# Designing a minibinder for molybdopterin-guanine dinucleotide biosynthesis protein B

The target is molybdopterin-guanine dinucleotide biosynthesis protein B from Bacteroidota.

Target sequence: MNKVIGLWGVASTGKTTTLNLLIDLLEVATTDCPMPTPQPERVERRKAFIYNGFKIGIATGGDTDDIVKENCAFFDDEKCDIVFSATRKRYDSGSHIELTNYAERFGLSVTWIEKDTDTTSRTKYIVNLQQALDLLDMI

Starting binder: MSKLFKILLALIERFAQLDDPEEVAALGTLIIRAAERSSEMSPEEVREVKRRFEEEEERRRRR

Backbone model:
Amino acid sequence: MNKVIGLWGVASTGKTTTLNLLIDLLEVATTDCPMPTPQPERVERRKAFIYNGFKIGIATGGDTDDIVKENCAFFDDEKCDIVFSATRKRYDSGSHIELTNYAERFGLSVTWIEKDTDTTSRTKYIVNLQQALDLLDMI
Amino acid sequence: MSKLFKILLALIERFAQLDDPEEVAALGTLIIRAAERSSEMSPEEVREVKRRFEEEEERRRRR
Repeated sequence: MNKVIGLWGVASTGKTTTLNLLIDLLEVATTDCPMPTPQPERVERRKAFIYNGFKIGIATGGDTDDIVKENCAFFDDEKCDIVFSATRKRYDSGSHIELTNYAERFGLSVTWIEKDTDTTSRTKYIVNLQQALDLLDMI
Repeated sequence: MSKLFKILLALIERFAQLDDPEEVAALGTLIIRAAERSSEMSPEEVREVKRRFEEEEERRRRR
């Protein structure tokens, strides 16, 4: 395990959408497929990829500690090197604490990324896609 | 062929499907900035992304 990344924010801020876009970008990068059809709603997925020599795990849900436990079990089963999970607000949620405990098992601290919600000059789609590209750049 | 190049070409195809002028402009800016800032794309790949983007922009003006 090299890196544990948590995308945190309140419910309905686009965490699942952003991480689904990251999955879609990785599918394009690792296959010869076109950009997948946009997920029409909050489809929660867990996927793994080989990208830049790393085993990448992505779990798009994370609103509860039980969901994050399931995400971490998936990452263990796939033997991931770099993982992305959603969580709720920092410091006071079971999901945030659970991901912190997971990273500590490997002697790591979580790299925390706050969900970008600034739609003053961009649509939600563009905000989420821009953040997904920023997350991709962390690999 | 860099993996980012594949991604940016796929995003240009998505660009063609958008109807909101603000999203069109913002997505175009995002694609071009990503291409220009990339350390992994060759100059030839950056030029091809820009060429494909300009071609799609032209096609949209004719709608």

All structures and outcomes here come from computation, not from experiment.

## Helix 1 and position 34

Problem: If the binder carries I7→L + A10→V, does its predicted binding get stronger?

Solution: No, it weakens sharply. In the starting design, binder I7 rests on target L25 and A29, and binder A10 on target V28. The variant cannot be placed reliably, so its contacts offer no explanation.

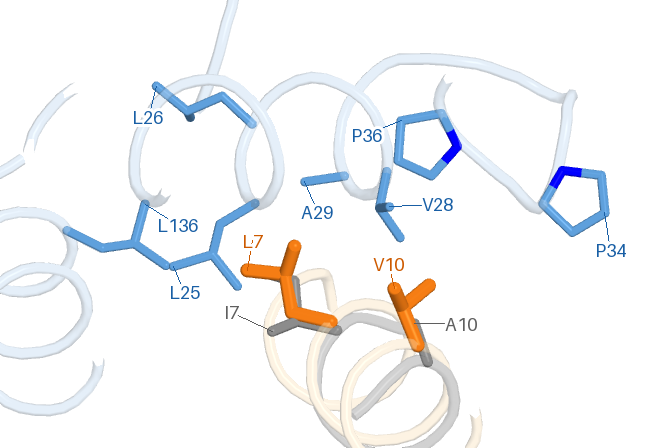
I7→L + A10→V near target L25, V28 and A29, with old side chains gray, new ones orange and target residues blue. The close-ups each come from a single predicted structure, whose polar contacts are dashed; the discussion ignores those that don't recur across predictions.

Problem: Is the K3→P + A34→R variant predicted to bind less well than the running best?

Solution: No, it binds better, and both mutations carry forward. Binder P3 touches target Y51, as the lysine did. On helix 2, where alanine made no lasting contact, R34 lies against target L133 and forms a salt bridge with D137. Arginine suits such a greasy patch beside an acid, though either mutation may contribute.

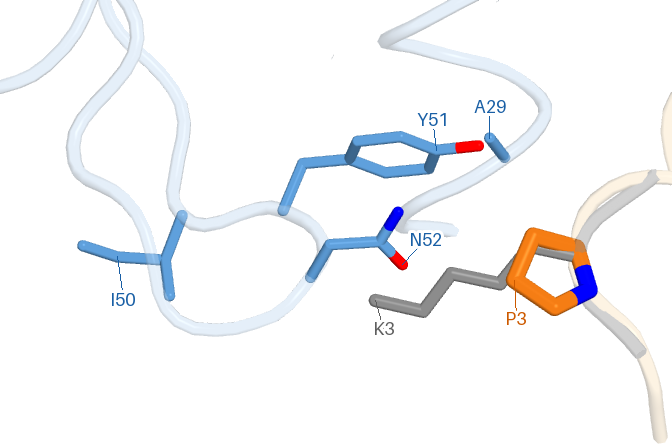
K3→P near target A29 and Y51.

Problem: Relative to the running best, is K6→Y + L11→I a tighter or looser binder in the model?

Solution: Much looser. Binder K6 gives up its salt bridge with target D32, and the tyrosine only grazes V28. Binder I11 keeps target L129 and adds L25 and L133, but leaves M35. The lost charge pair is one plausible cost.

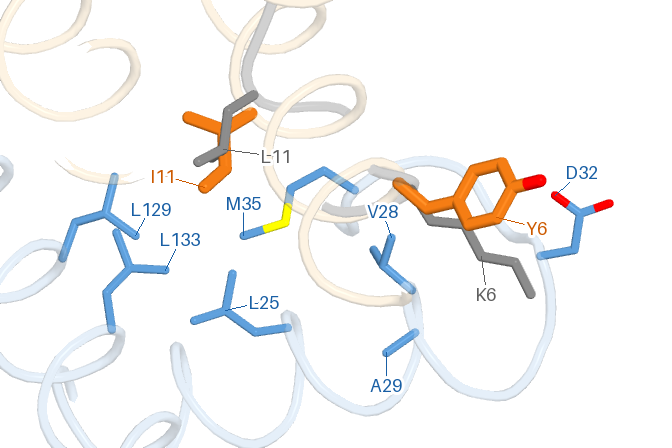
K6→Y + L11→I near target V28, D32, M35 and L129.

Problem: After P3→I, is the binder expected to attach better than before?

Solution: No, it attaches less well. Binder I3 keeps target Y51 and adds A29, so lost contacts are not the explanation. Proline may simply suit the first turn of the helix.

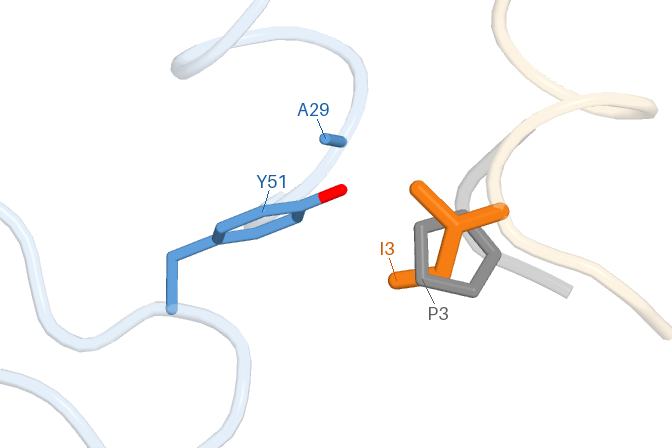
P3→I near target A29 and Y51.

Problem: Is the modelled interaction likely to be reinforced by L4→R?

Solution: Yes, and this variant becomes the running best. Binder L4 had no stable partner, whereas R4 reaches target L136 and forms a salt bridge with D137. A long, positive side chain seems to suit this acidic edge.

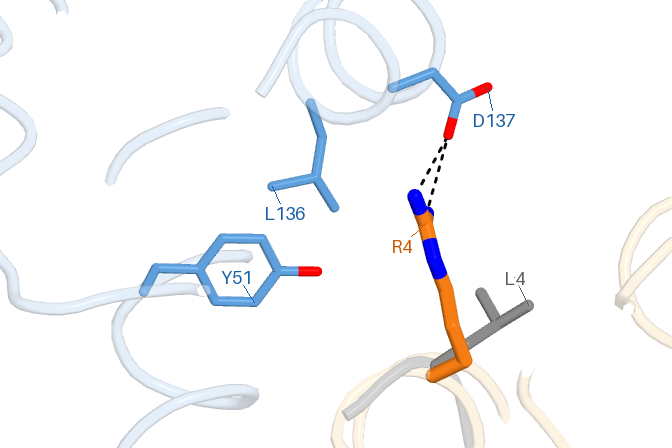
L4→R near target L136 and D137.

## Around target Y125 and I126

Problem: Does E23→V + L30→F give better predicted affinity than the running best has?

Solution: No, far poorer. Binder E23 hydrogen-bonded to target T123 and lay against Y125 and I126, while the shorter valine merely brushes T123 and I126. Binder F30 keeps target L133 but trades L129 for Q130. Binder A26 also loses target I126, suggesting that helix 2 sits differently.

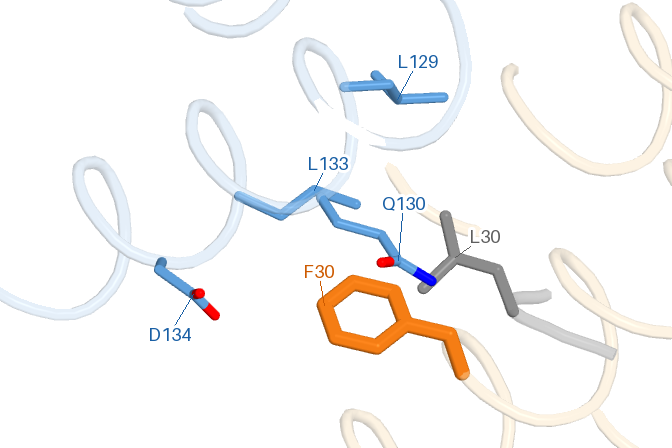
L30→F near target L129, Q130 and L133.

Problem: Would R14→Y + L27→V strengthen predicted binding?

Solution: No, it would weaken greatly. Binder Y14 contacts target P38 and Y125 but lacks the arginine's hydrogen bonds to Y125 and the P36 backbone. Binder position 27, already marginal, now only skims target I126, and binder E23 slips off target Y125. The two mutations' effects cannot be separated.

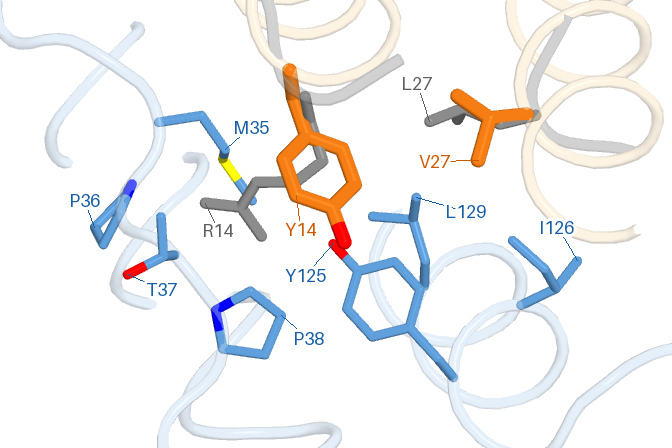
R14→Y + L27→V near target P36, P38, Y125 and I126.

Problem: Does the R14→L + E23→L variant bind less well than the running best in the model?

Solution: No, it binds better, and both leucines are kept. Binder L14 settles on target T37, and binder L23 covers target Y125 and I126. The old side chains' hydrogen bonds vanish, so they appear dispensable. Meanwhile binder L11 gains target M35 in place of L129, binder L18 meets target P38, and binder R34 hydrogen-bonds to the target's Q130 backbone. The pair may allow a snugger nonpolar fit.

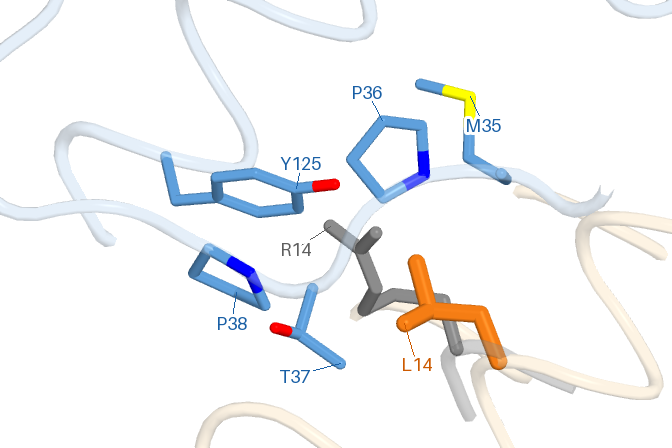
R14→L near target P36, T37, P38 and Y125.

## The middle of helix 1 and the target's acidic edge

Problem: Compared with the running best, is A10→K + L11→V predicted to be tighter or looser?

Solution: Far looser. Binder K10 keeps target V28 and adds a salt bridge with D32, but binder V11 hardly reaches target M35 or L129. Binder R34 also loses its backbone hydrogen bond. A new charge pair may not make up for thinner hydrophobic packing.

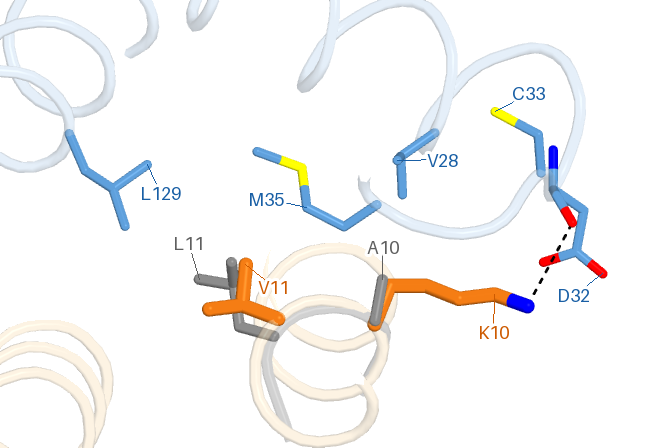
A10→K + L11→V near target V28, D32 and M35.

Problem: With I7→A + R34→A, does the modelled binder attach better than before?

Solution: No, less well. Binder A7 only skims target L25 and A29, where isoleucine sat firmly. Binder A34 loses the salt bridges to target D134 and D137, the hydrogen bond to Q130 and most of its hold on L133. Alanine is probably too short at one or both sites.

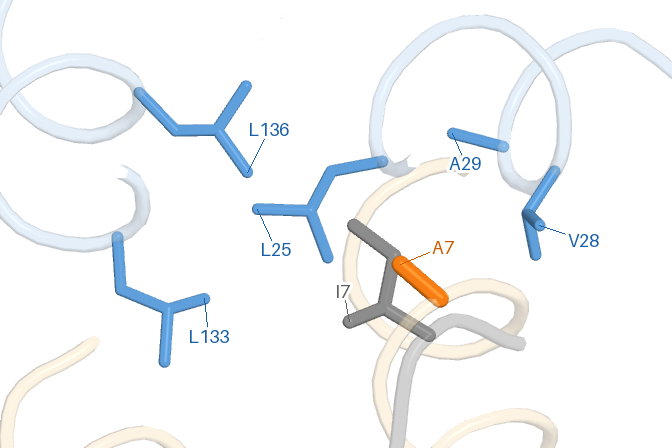
I7→A near target L25, V28 and A29.

## Helix 3 and the loop before it

Problem: Is S39→P + E55→R expected to reinforce the interaction?

Solution: No, it is likely left as is, and the running best stands. Neither binder position 39 in the loop nor 55 in helix 3 engages the target consistently, before or after.

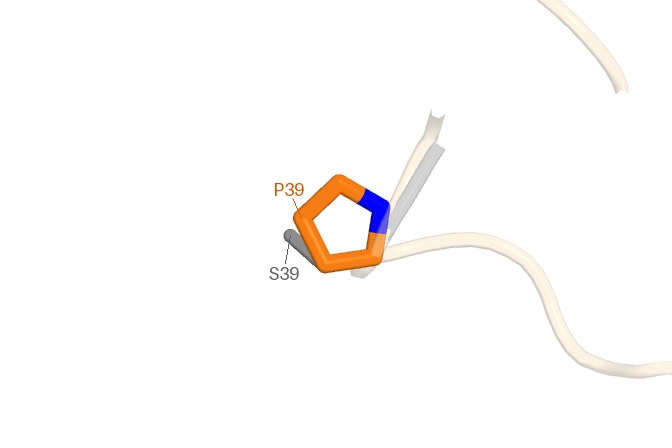
S39→P, with no target residue close enough to draw.

Problem: Does M41→L + R47→A improve computed affinity over the running best?

Solution: No, affinity is about equal, and neither mutation is kept. These binder positions, in the loop and helix 3, also lack lasting target partners, which probably explains the indifference.

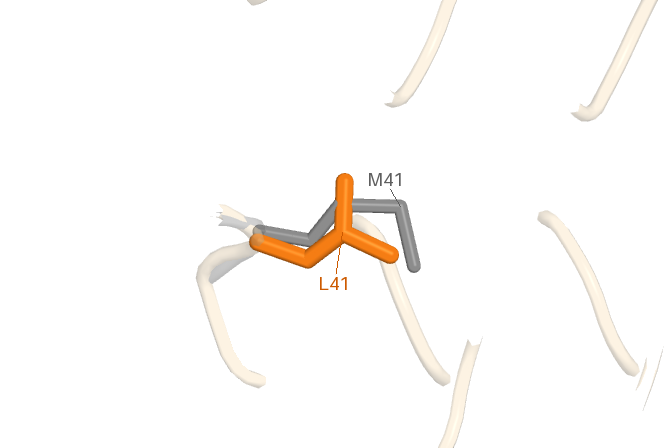
M41→L, with no target residue near enough to show.

## Across the binding face

Problem: If the binder carries R4→W + L11→Y, does predicted binding get stronger?

Solution: No, it gets much weaker. Binder W4 lies on target L133 and L136 but cannot form the salt bridge with D137. Binder Y11 swaps target M35 for L25 and L129, and binder R34 loses target Q130 and L133. The large rings may disturb the neighboring fit.

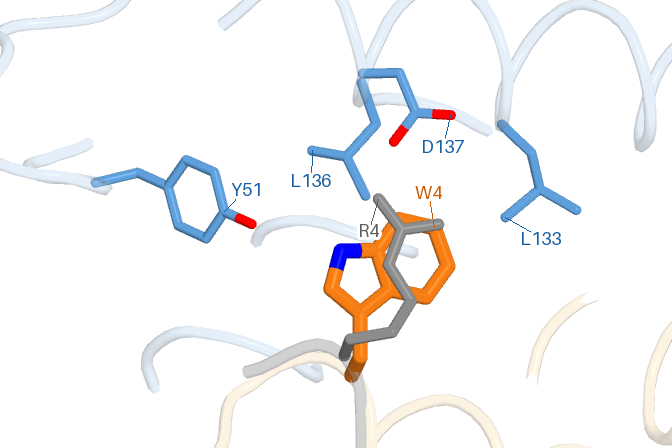
R4→W near target L133, L136 and D137.

Problem: Is the A26→I + R34→L variant expected to bind less well than the running best?

Solution: Yes, far less well. Binder I26 touches target I126, as alanine did. Binder L34 retains target L133 but forfeits the polar links to Q130, D134 and D137, and binder L11 leaves target M35. Hydrophobic contact alone may be insufficient at 34, though extra bulk at 26 could also hurt.

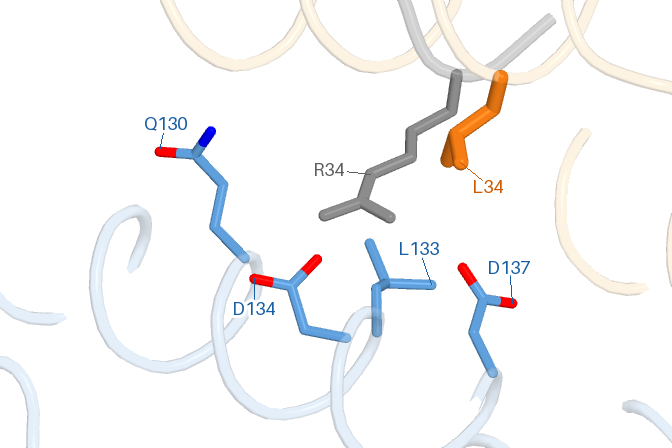
R34→L near target Q130, L133, D134 and D137.

Problem: Is L14→F a tighter or looser binder than the running best in the model?

Solution: Much looser. Binder F14 contacts target M35 and P38 instead of T37. Binder L18 loses target P38, and binder L23 loses target Y125. Despite new contacts from binder L11 and L27, the ring seems to displace useful neighbors.

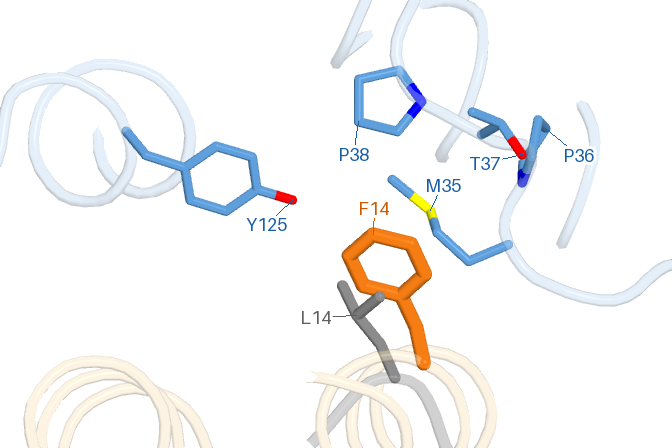
L14→F near target M35, T37, P38 and Y125.

Problem: After A10→Y + L14→R, is the binder predicted to attach better?

Solution: No, far less well. Binder Y10 spreads from target V28 onto L25, M35 and P36. Binder R14 trades target T37 for a salt bridge with D24 and a hydrogen bond to Y125. However, binder L11 and L18 lose target M35 and P38 respectively. Arginine at 14 worked in earlier designs, so crowding by the tyrosine is a reasonable but unproven suspect.

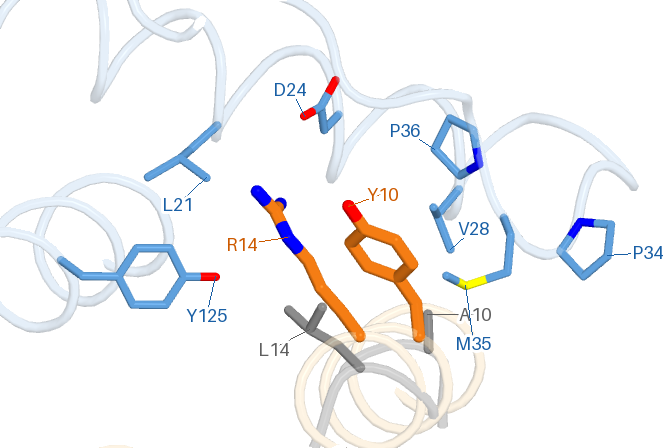
A10→Y + L14→R near target D24, V28, M35 and Y125.

Problem: Is the computed interaction likely to be reinforced by R4→K + L18→V?

Solution: No, it stays about the same, and the running best is unchanged. Binder K4 preserves the salt bridge with target D137, while binder V18 has only a glancing contact with target P38. Either positive residue seems to serve at 4, and full contact at 18 appears optional.

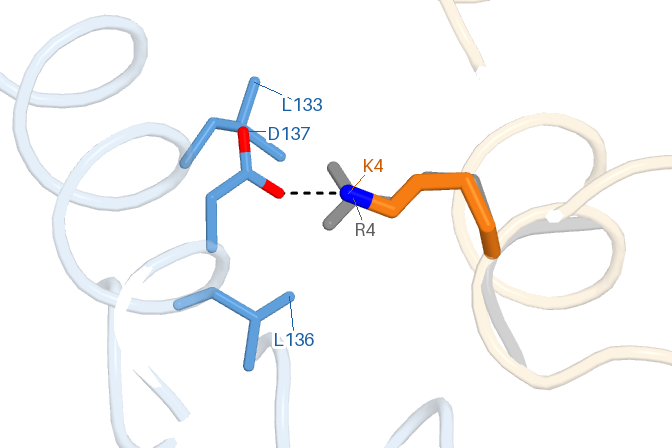
R4→K near target L136 and D137.

## What this target wants

The best design carries K3→P + L4→R + R14→L + E23→L + A34→R. It is predicted to bind far better than the start, with a confidently modelled interface.

Final binder: MSPRFKILLALIELFAQLDDPELVAALGTLIIRRAERSSEMSPEEVREVKRRFEEEEERRRRR

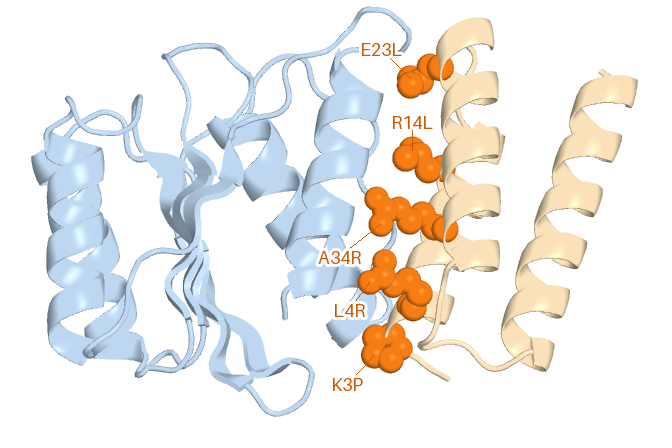
The final complex, with the target pale blue, the binder pale orange and side chains that differ from the start as orange spheres.

The predictions favor a nonpolar face of modest-sized side chains. On helix 1, binder I7 covers target L25 and A29, while binder A10, L11 and L14 meet target V28, M35 and T37 respectively. On helix 2, binder L23, A26 and L27 gather around target I126, and binder L30 lies on target L129, Q130 and L133. Many of these preferences rest on paired mutations, so individual contributions remain uncertain.

At the rim, the predictions favor positive charge: binder arginine or lysine at 4 for target D137, lysine at 6 for target D32, and arginine at 34 for target D134 and D137. Proline is preferred over isoleucine at binder position 3, beside target Y51.

They argue against removing those charges, shortening binder residues 7 or 11, or adding aromatic rings to the binding face, since every variant with a new aromatic residue fares much worse. The mutations tried in helix 3 and the loop before it make little predicted difference.